# Tuning a nanobody against a GMC oxidoreductase

The target is a GMC oxidoreductase from Burkholderiaceae.

Target sequence: MVQVMYLGVEGVLFENRPTNVRFQRPQLGTLHLKPLPLLTTISRLIAGQPDLSVVLNSRLIADYGYRSIINMLPEPIARNTIGATIPGNRVHRRDATTSRADLLRADIRRRCPNHLVIVDASSYAIPYEYLPMAVHVNTVHPRATAAFADRILNLLYATAEMNDSETGLSA

Starting nanobody, numbered sequentially rather than by an antibody scheme: QLQLVESGGGLVQAGGSMRLSCAASGSIDVYLMGWHRQAPGKQRELVAAIIASHTNYDDSVKGRFTISRDNTKNTVYLQMNSLKVEDTAVYYCARQRIRSGSADYWGQGTQVTVSS

Predicted structure:
Amino acid sequence: MVQVMYLGVEGVLFENRPTNVRFQRPQLGTLHLKPLPLLTTISRLIAGQPDLSVVLNSRLIADYGYRSIINMLPEPIARNTIGATIPGNRVHRRDATTSRADLLRADIRRRCPNHLVIVDASSYAIPYEYLPMAVHVNTVHPRATAAFADRILNLLYATAEMNDSETGLSA
Amino acid sequence: QLQLVESGGGLVQAGGSMRLSCAASGSIDVYLMGWHRQAPGKQRELVAAIIASHTNYDDSVKGRFTISRDNTKNTVYLQMNSLKVEDTAVYYCARQRIRSGSADYWGQGTQVTVSS
């Protein structure tokens, strides 16, 4: 059974880049983004779910390339990541105009996951038909990390229960 | 790696109460934690489990046992009320996988003996 977390990067794991820096070509050298409080919590959560596959949904893939983004992720996230909604090549004219929600829809059609959870800071990146399976990370306050983790775990647990008996968890 | 240490077991008369504790050497906040028990000559069975906002109980203990946790102390508890002789077992704390329920880590166990 394939369970996929579609994981946003901007506003979830790392701060959004300033607007003026976003329009500039990426600089050569090391990518430097400020981590958000949820980064370590999601890393520990994924470490506890060895069978969970992660797919990144981020414009940063187009700007910096898949390898560059993977290299800045904590090992549990990087290890469980199987791809991204944007192809790993940084030269993608068609992907620059396609919404992140439509890129996510296309990836879901291609991968056909049995179950999915979406974690993203942008409500516009979450397809409306998948809202019940989504966590909208609408704040970067450290005090909210526990609540977001609980929401993610509740969604992951609900999909696991769909494979158990109707009487719920007994294990 | 992760270590789980149970305490609080002992001898109690039927109808009595007892609280078990499971101290973890690391954070438990994002994991499925459970209490299991093994009576003499029987297989180990799940008693109760907790993750996020969910708690689940075996039918034989529902209404009598309560699982809880304190994430600031990295500790899981099992409050056992209205104890029966049938509850006599070694009780084990476990960290479990959500999907399979299989335990990655076990404690050493604590004996609970309920006398009539």

All structures and outcomes here are computed predictions, not experimental measurements.

## Step 1: N56V

For N56V, the predicted call is worse than the start. In the starting design, N56 in the binder's CDR2 loop hydrogen-bonds to target Y157 and rests against L169. Valine's side chain cannot form that bond, which may explain the setback. The variant has no reliable binding pose, so its new contacts are unknown, and the start remains the current lead.

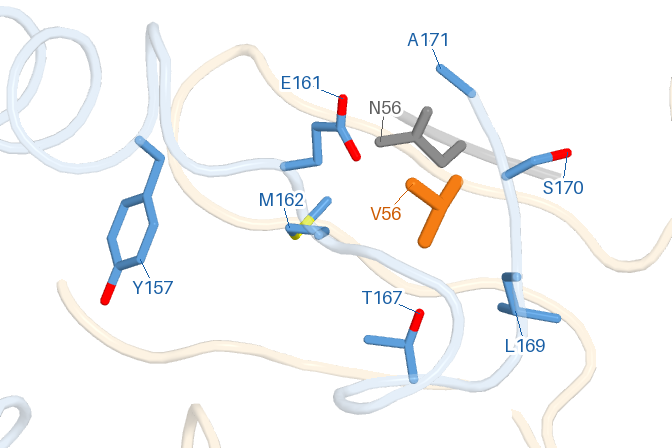
N56V near target Y157 and L169, with the old side chain in gray, the new one in orange and target residues in blue. In every panel, a dashed line is a polar contact in that particular model; the text goes by what most predictions agree on, which may be fewer bonds.

## Step 2: V30T

The V30T variant is predicted to be a weaker binder than the current lead. V30, in CDR1, nestles against the target's helical residues R44, L45 and L153. Threonine has nearly the same shape but swaps a methyl for a hydroxyl, and the complex no longer models with confidence. A polar group probably sits poorly beside two leucines.

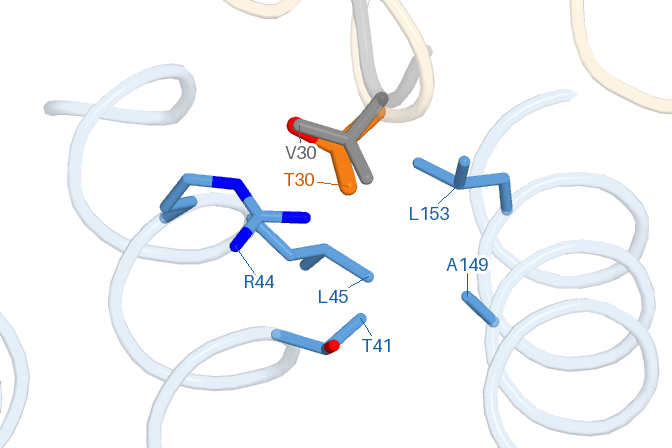
V30T among target R44, L45 and L153.

## Step 3: Q96V and R97W

Next is the Q96V and R97W variant. Predicted verdict: an impaired binder. Neither CDR3 residue does much at the starting interface, where Q96 has no lasting contact and R97 only grazes target P50. The variant cannot be placed confidently, so the contacts neither explain the loss nor show which mutation is responsible.

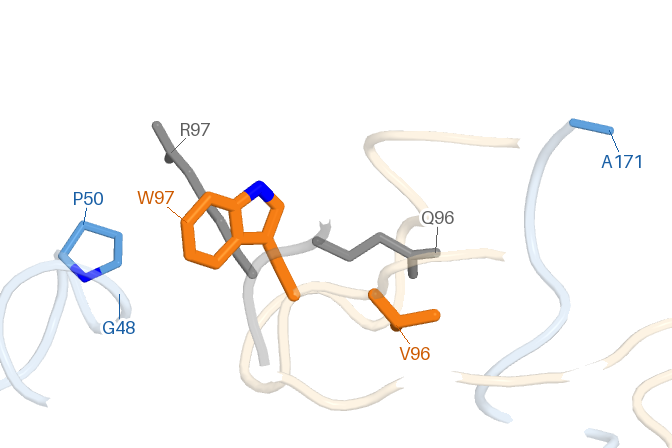
Q96V and R97W with target G48, P50 and A171.

## Step 4: V30I

For V30I, the computed call is worse. Isoleucine keeps the hydrophobic character that valine presents to target R44, L45 and L153, yet yields no dependable pose. It is only one carbon larger, which suggests a snug site. Alongside step 2, this hints that both size and polarity matter here.

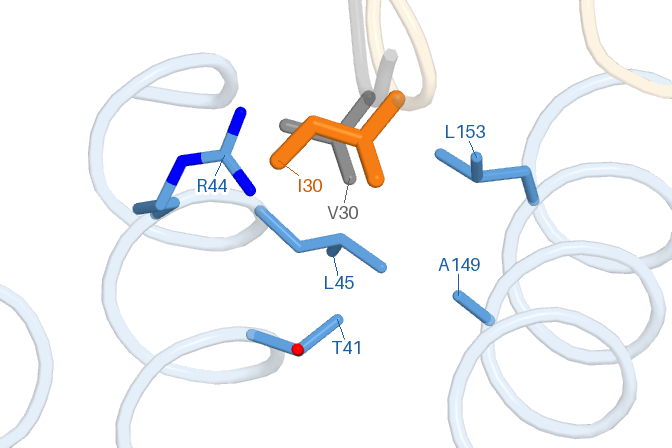
V30I among target R44, L45 and L153.

## Step 5: D29S

The D29S variant is expected to bind about as well as the current lead. D29, in CDR1, forms a salt bridge with target R44, whereas serine gives that up and merely brushes L153. The charge pair apparently adds little, as often happens when water competes for both partners. The current lead keeps D29.

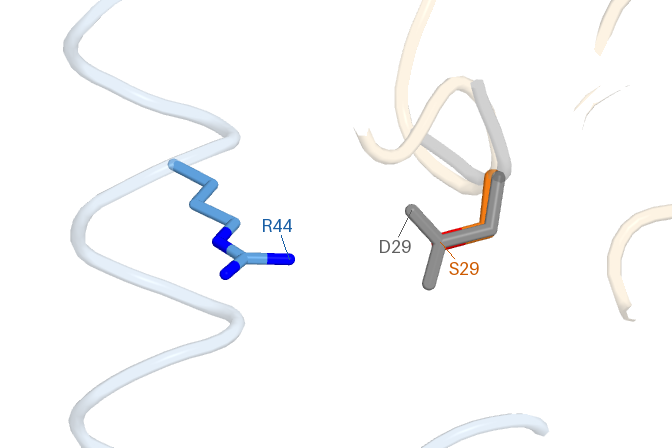
D29S beside target R44.

## Step 6: Q96L

Next is the Q96L variant. Predicted verdict: a roughly equivalent binder. Neither glutamine nor leucine at this CDR3 position stays in touch with the target, so the added hydrophobic surface probably has nothing to engage. The mutation is not carried forward.

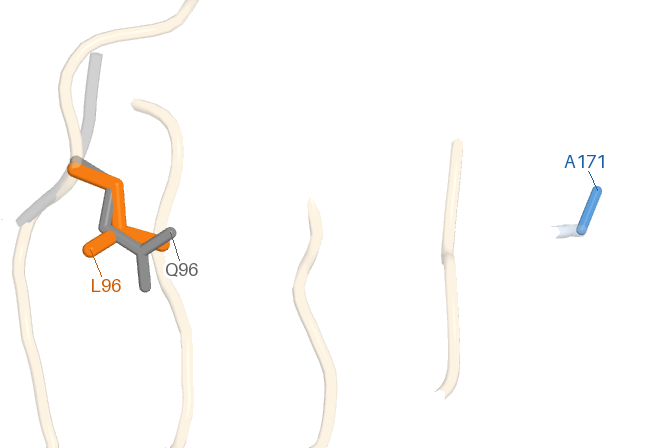
Q96L with target A171.

## Step 7: A52I and N56H

For A52I with N56H, the predicted call is worse. In CDR2, the small A52 lies against target D150 and L153, while N56 hydrogen-bonds to target Y157. Isoleucine might crowd the helix, and histidine might not reproduce asparagine's bonding geometry. With two mutations and no trustworthy pose, either or both could be responsible.

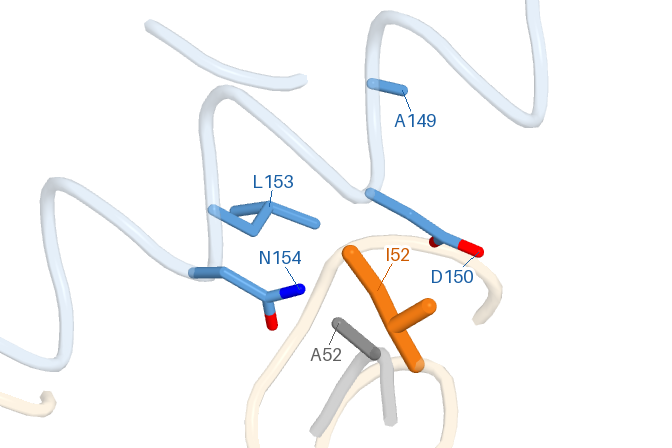
A52I near target D150, L153 and N154, with the variant overlaid on the earlier design's pose.

## Step 8: S53L and N56L

The S53L and N56L variant is modelled as a weaker binder than the current lead. These CDR2 residues hydrogen-bond to target N154 and Y157, respectively, and leucine side chains can replace neither bond. That is a plausible cause, although the variant's placement is uncertain and the two effects cannot be separated. The start is still the current lead.

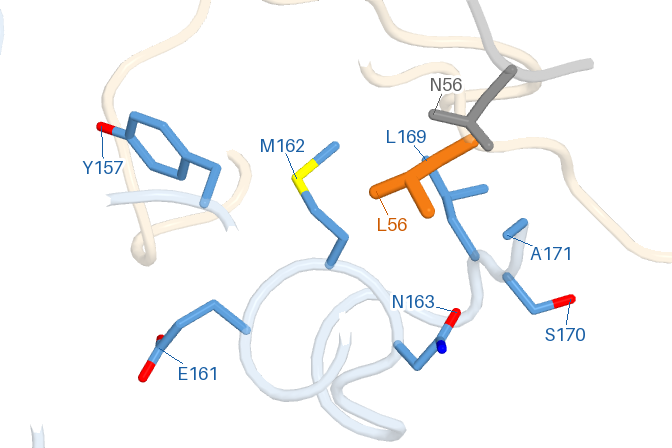
N56L near target Y157, E161 and L169.

## Step 9: I51V and S53T

Next is the I51V and S53T variant. Predicted verdict: an improved binder. Both CDR2 mutations are conservative. The smaller V51 keeps isoleucine's contacts with target L153 and Y157, while T53 retains serine's hydrogen bond to target N154 and adds another through its backbone.

Elsewhere, the backbones of binder S27 and I98 gain hydrogen bonds to target R44 and Q49, respectively, and binder R97 settles against target P50. The whole nanobody may be seating better, though neither mutation can be credited alone. Both enter the current lead.

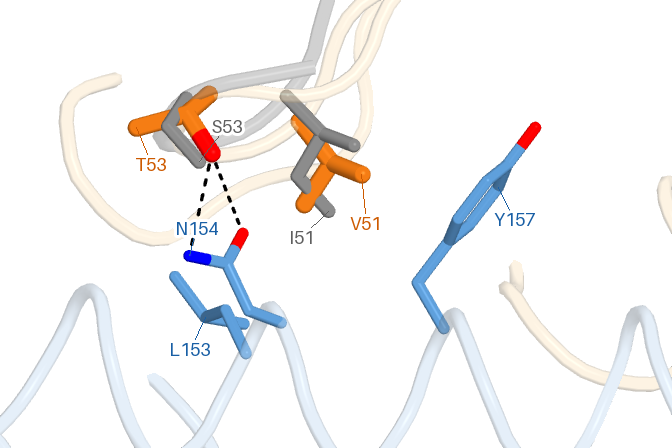
I51V and S53T against target L153, N154 and Y157.

## Step 10: R99M

For R99M, the computed call is far better. In the preceding design, this CDR3 arginine skims target residues including M1, Q3 and A160 without settling on any. Methionine instead fits against target Q3, D51 and L52. A flexible, uncharged side chain may suit this spot because it can tuck in without the cost of stripping water from a charge.

Binder R97 also gains a salt bridge to target D51, and binder Y31 now leans on target R44 and hydrogen-bonds to its backbone, although binder S27 loses its bond to R44. M99 joins the current lead.

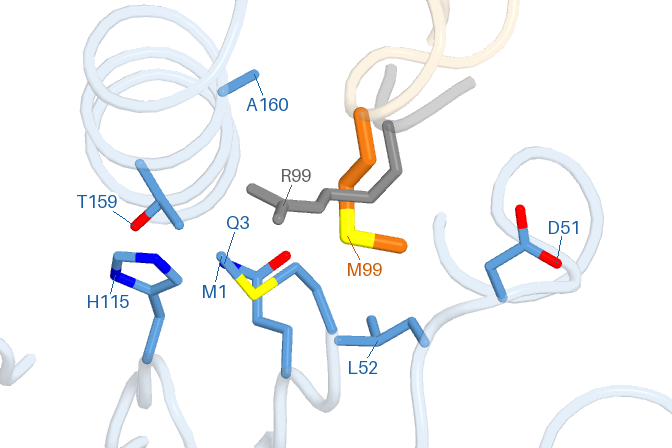
R99M near target M1, Q3, D51 and L52.

## Step 11: Y31E and L32I

The Y31E and L32I variant is predicted to be a much weaker binder than the current lead. In CDR1, Y31 lies against target R44 and G48 and bonds to the R44 backbone, whereas glutamate hardly reaches either. L32 has no stable target contact, and isoleucine only grazes Q49 and L153.

Binder V30 also loses its packing with target L153, as does binder I98 with target Y157. Removing the broad aromatic ring looks the likelier cause, but the paired mutations leave that unproven.

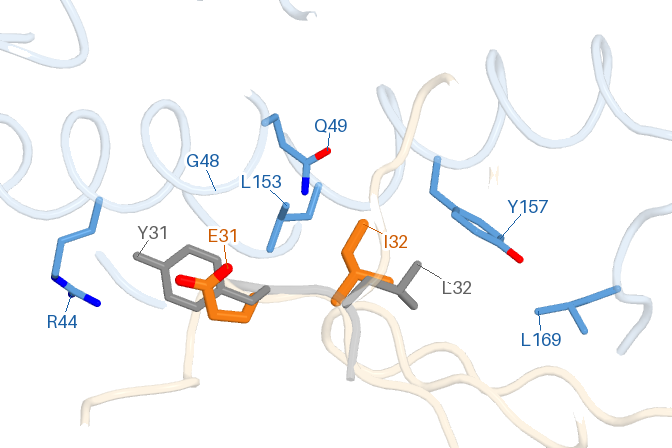
Y31E and L32I with target R44, G48, Q49 and L153.

## Step 12: H54R and M99R

Next is the H54R and M99R variant. Predicted verdict: an impaired binder. In CDR2, R54 rests on target N154 and Y157 just as histidine does. In CDR3, the restored R99 contacts target M1 and Q3 and hydrogen-bonds to the M1 and D51 backbones, but lacks methionine's packing against D51 and L52.

Binder Y31 loses its hold on target R44, while binder S27 regains its bond there and binder L32 meets target Y157. Step 10 points to M99R as the probable cause, though H54R may contribute. New hydrogen bonds do not guarantee a better design.

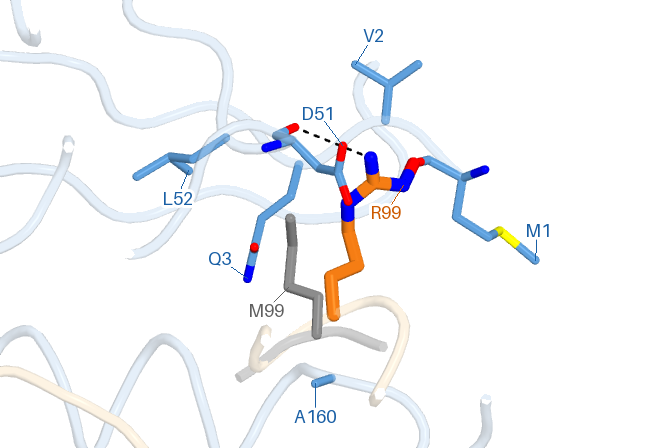
M99R near target M1, Q3, D51 and L52.

## Step 13: V30Q and N56I

For V30Q with N56I, the predicted call is far worse. In the current lead, V30 sits against target R44, L45 and L153, and N56 against target L169 and S170. No convincing pose emerges for the variant.

Glutamine is both larger and more polar than valine, combining the liabilities suggested by steps 2 and 4. N56I may also hurt, as N56V does, but N56 shows no hydrogen bond to target Y157 in this design, so losing that bond cannot be assumed to explain it.

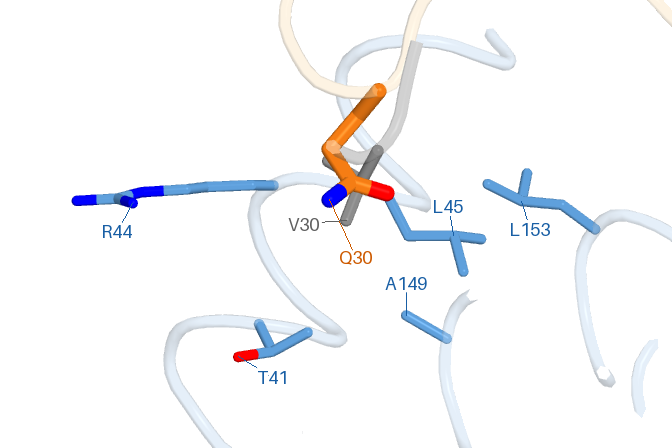
V30Q among target R44, L45 and L153.

## Step 14: R97E

The R97E variant is expected to be a far weaker binder than the current lead. In CDR3, R97 lies against target P50 and forms a salt bridge with D51. Glutamate keeps the proline contact but loses the bridge, and its negative charge probably repels the aspartate. Unlike step 5, this mutation reverses a charge, so the penalty may reflect more than the missing bridge.

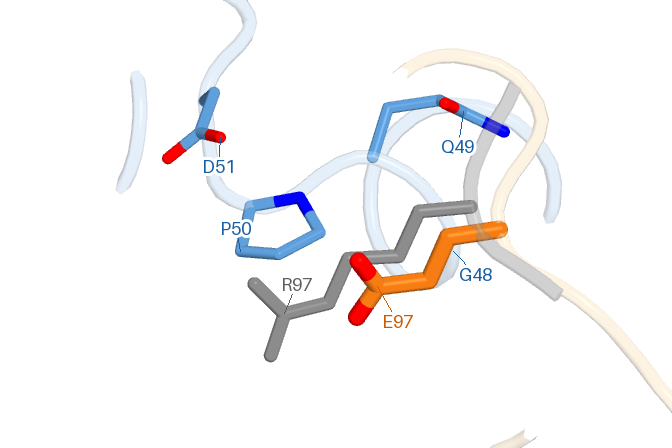
R97E beside target P50 and D51.

## Step 15: A49L

Next is the A49L variant. Predicted verdict: an improved binder. A49, in CDR2, has no consistent target contact, and leucine only just reaches target Y157. So light a touch hardly explains the gain, though the larger side chain may help support the loop. L49 joins the current lead.

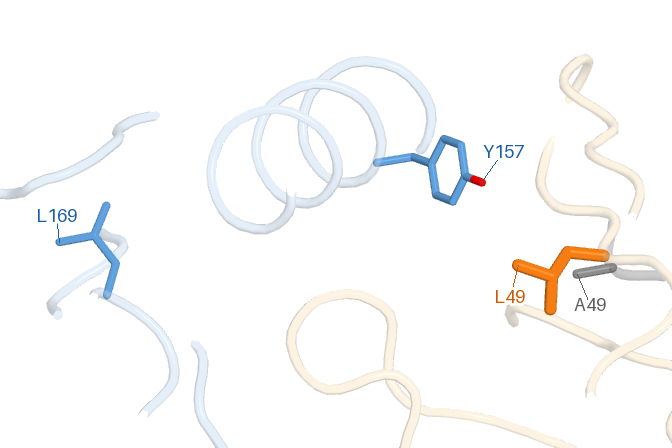
A49L with target Y157 and L169.

## What this target wants from a binder

The best design in the series carries A49L, I51V, S53T and R99M. It is predicted to bind far better than the start, with a confidently modelled interface.

Its sequence: QLQLVESGGGLVQAGGSMRLSCAASGSIDVYLMGWHRQAPGKQRELVALIVATHTNYDDSVKGRFTISRDNTKNTVYLQMNSLKVEDTAVYYCARQRIMSGSADYWGQGTQVTVSS

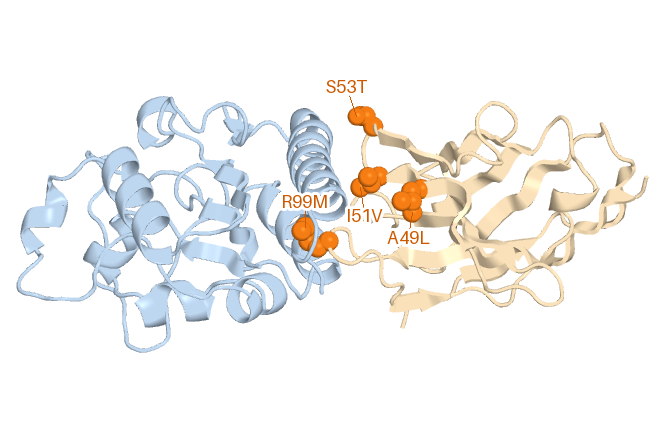
The whole final complex, with the target in pale blue, the binder in pale orange and side chains that differ from the start as orange spheres.

In CDR1, the predictions favor a compact, hydrophobic valine at position 30 against target L45 and L153, and probably a tyrosine at 31 over R44 and G48. The charge at binder position 29 appears dispensable.

In CDR2, they favor the modestly sized V51 and A52 against the target helix bearing L153, with polar T53 and N56 hydrogen-bonding to target N154 and Y157. Binder H54 rests on Y157, and leucine is preferred to alanine at binder position 49.

In CDR3, they favor a positive R97 facing target D51 and an uncharged, flexible M99 against target Q3. Between them, the hydrophobic I98, never varied here, contacts target Q49, L156 and Y157.

The predictions argue against extra bulk or polarity at binder position 30, hydrophobic replacements at 56, a negative charge at 97 and arginine at 99.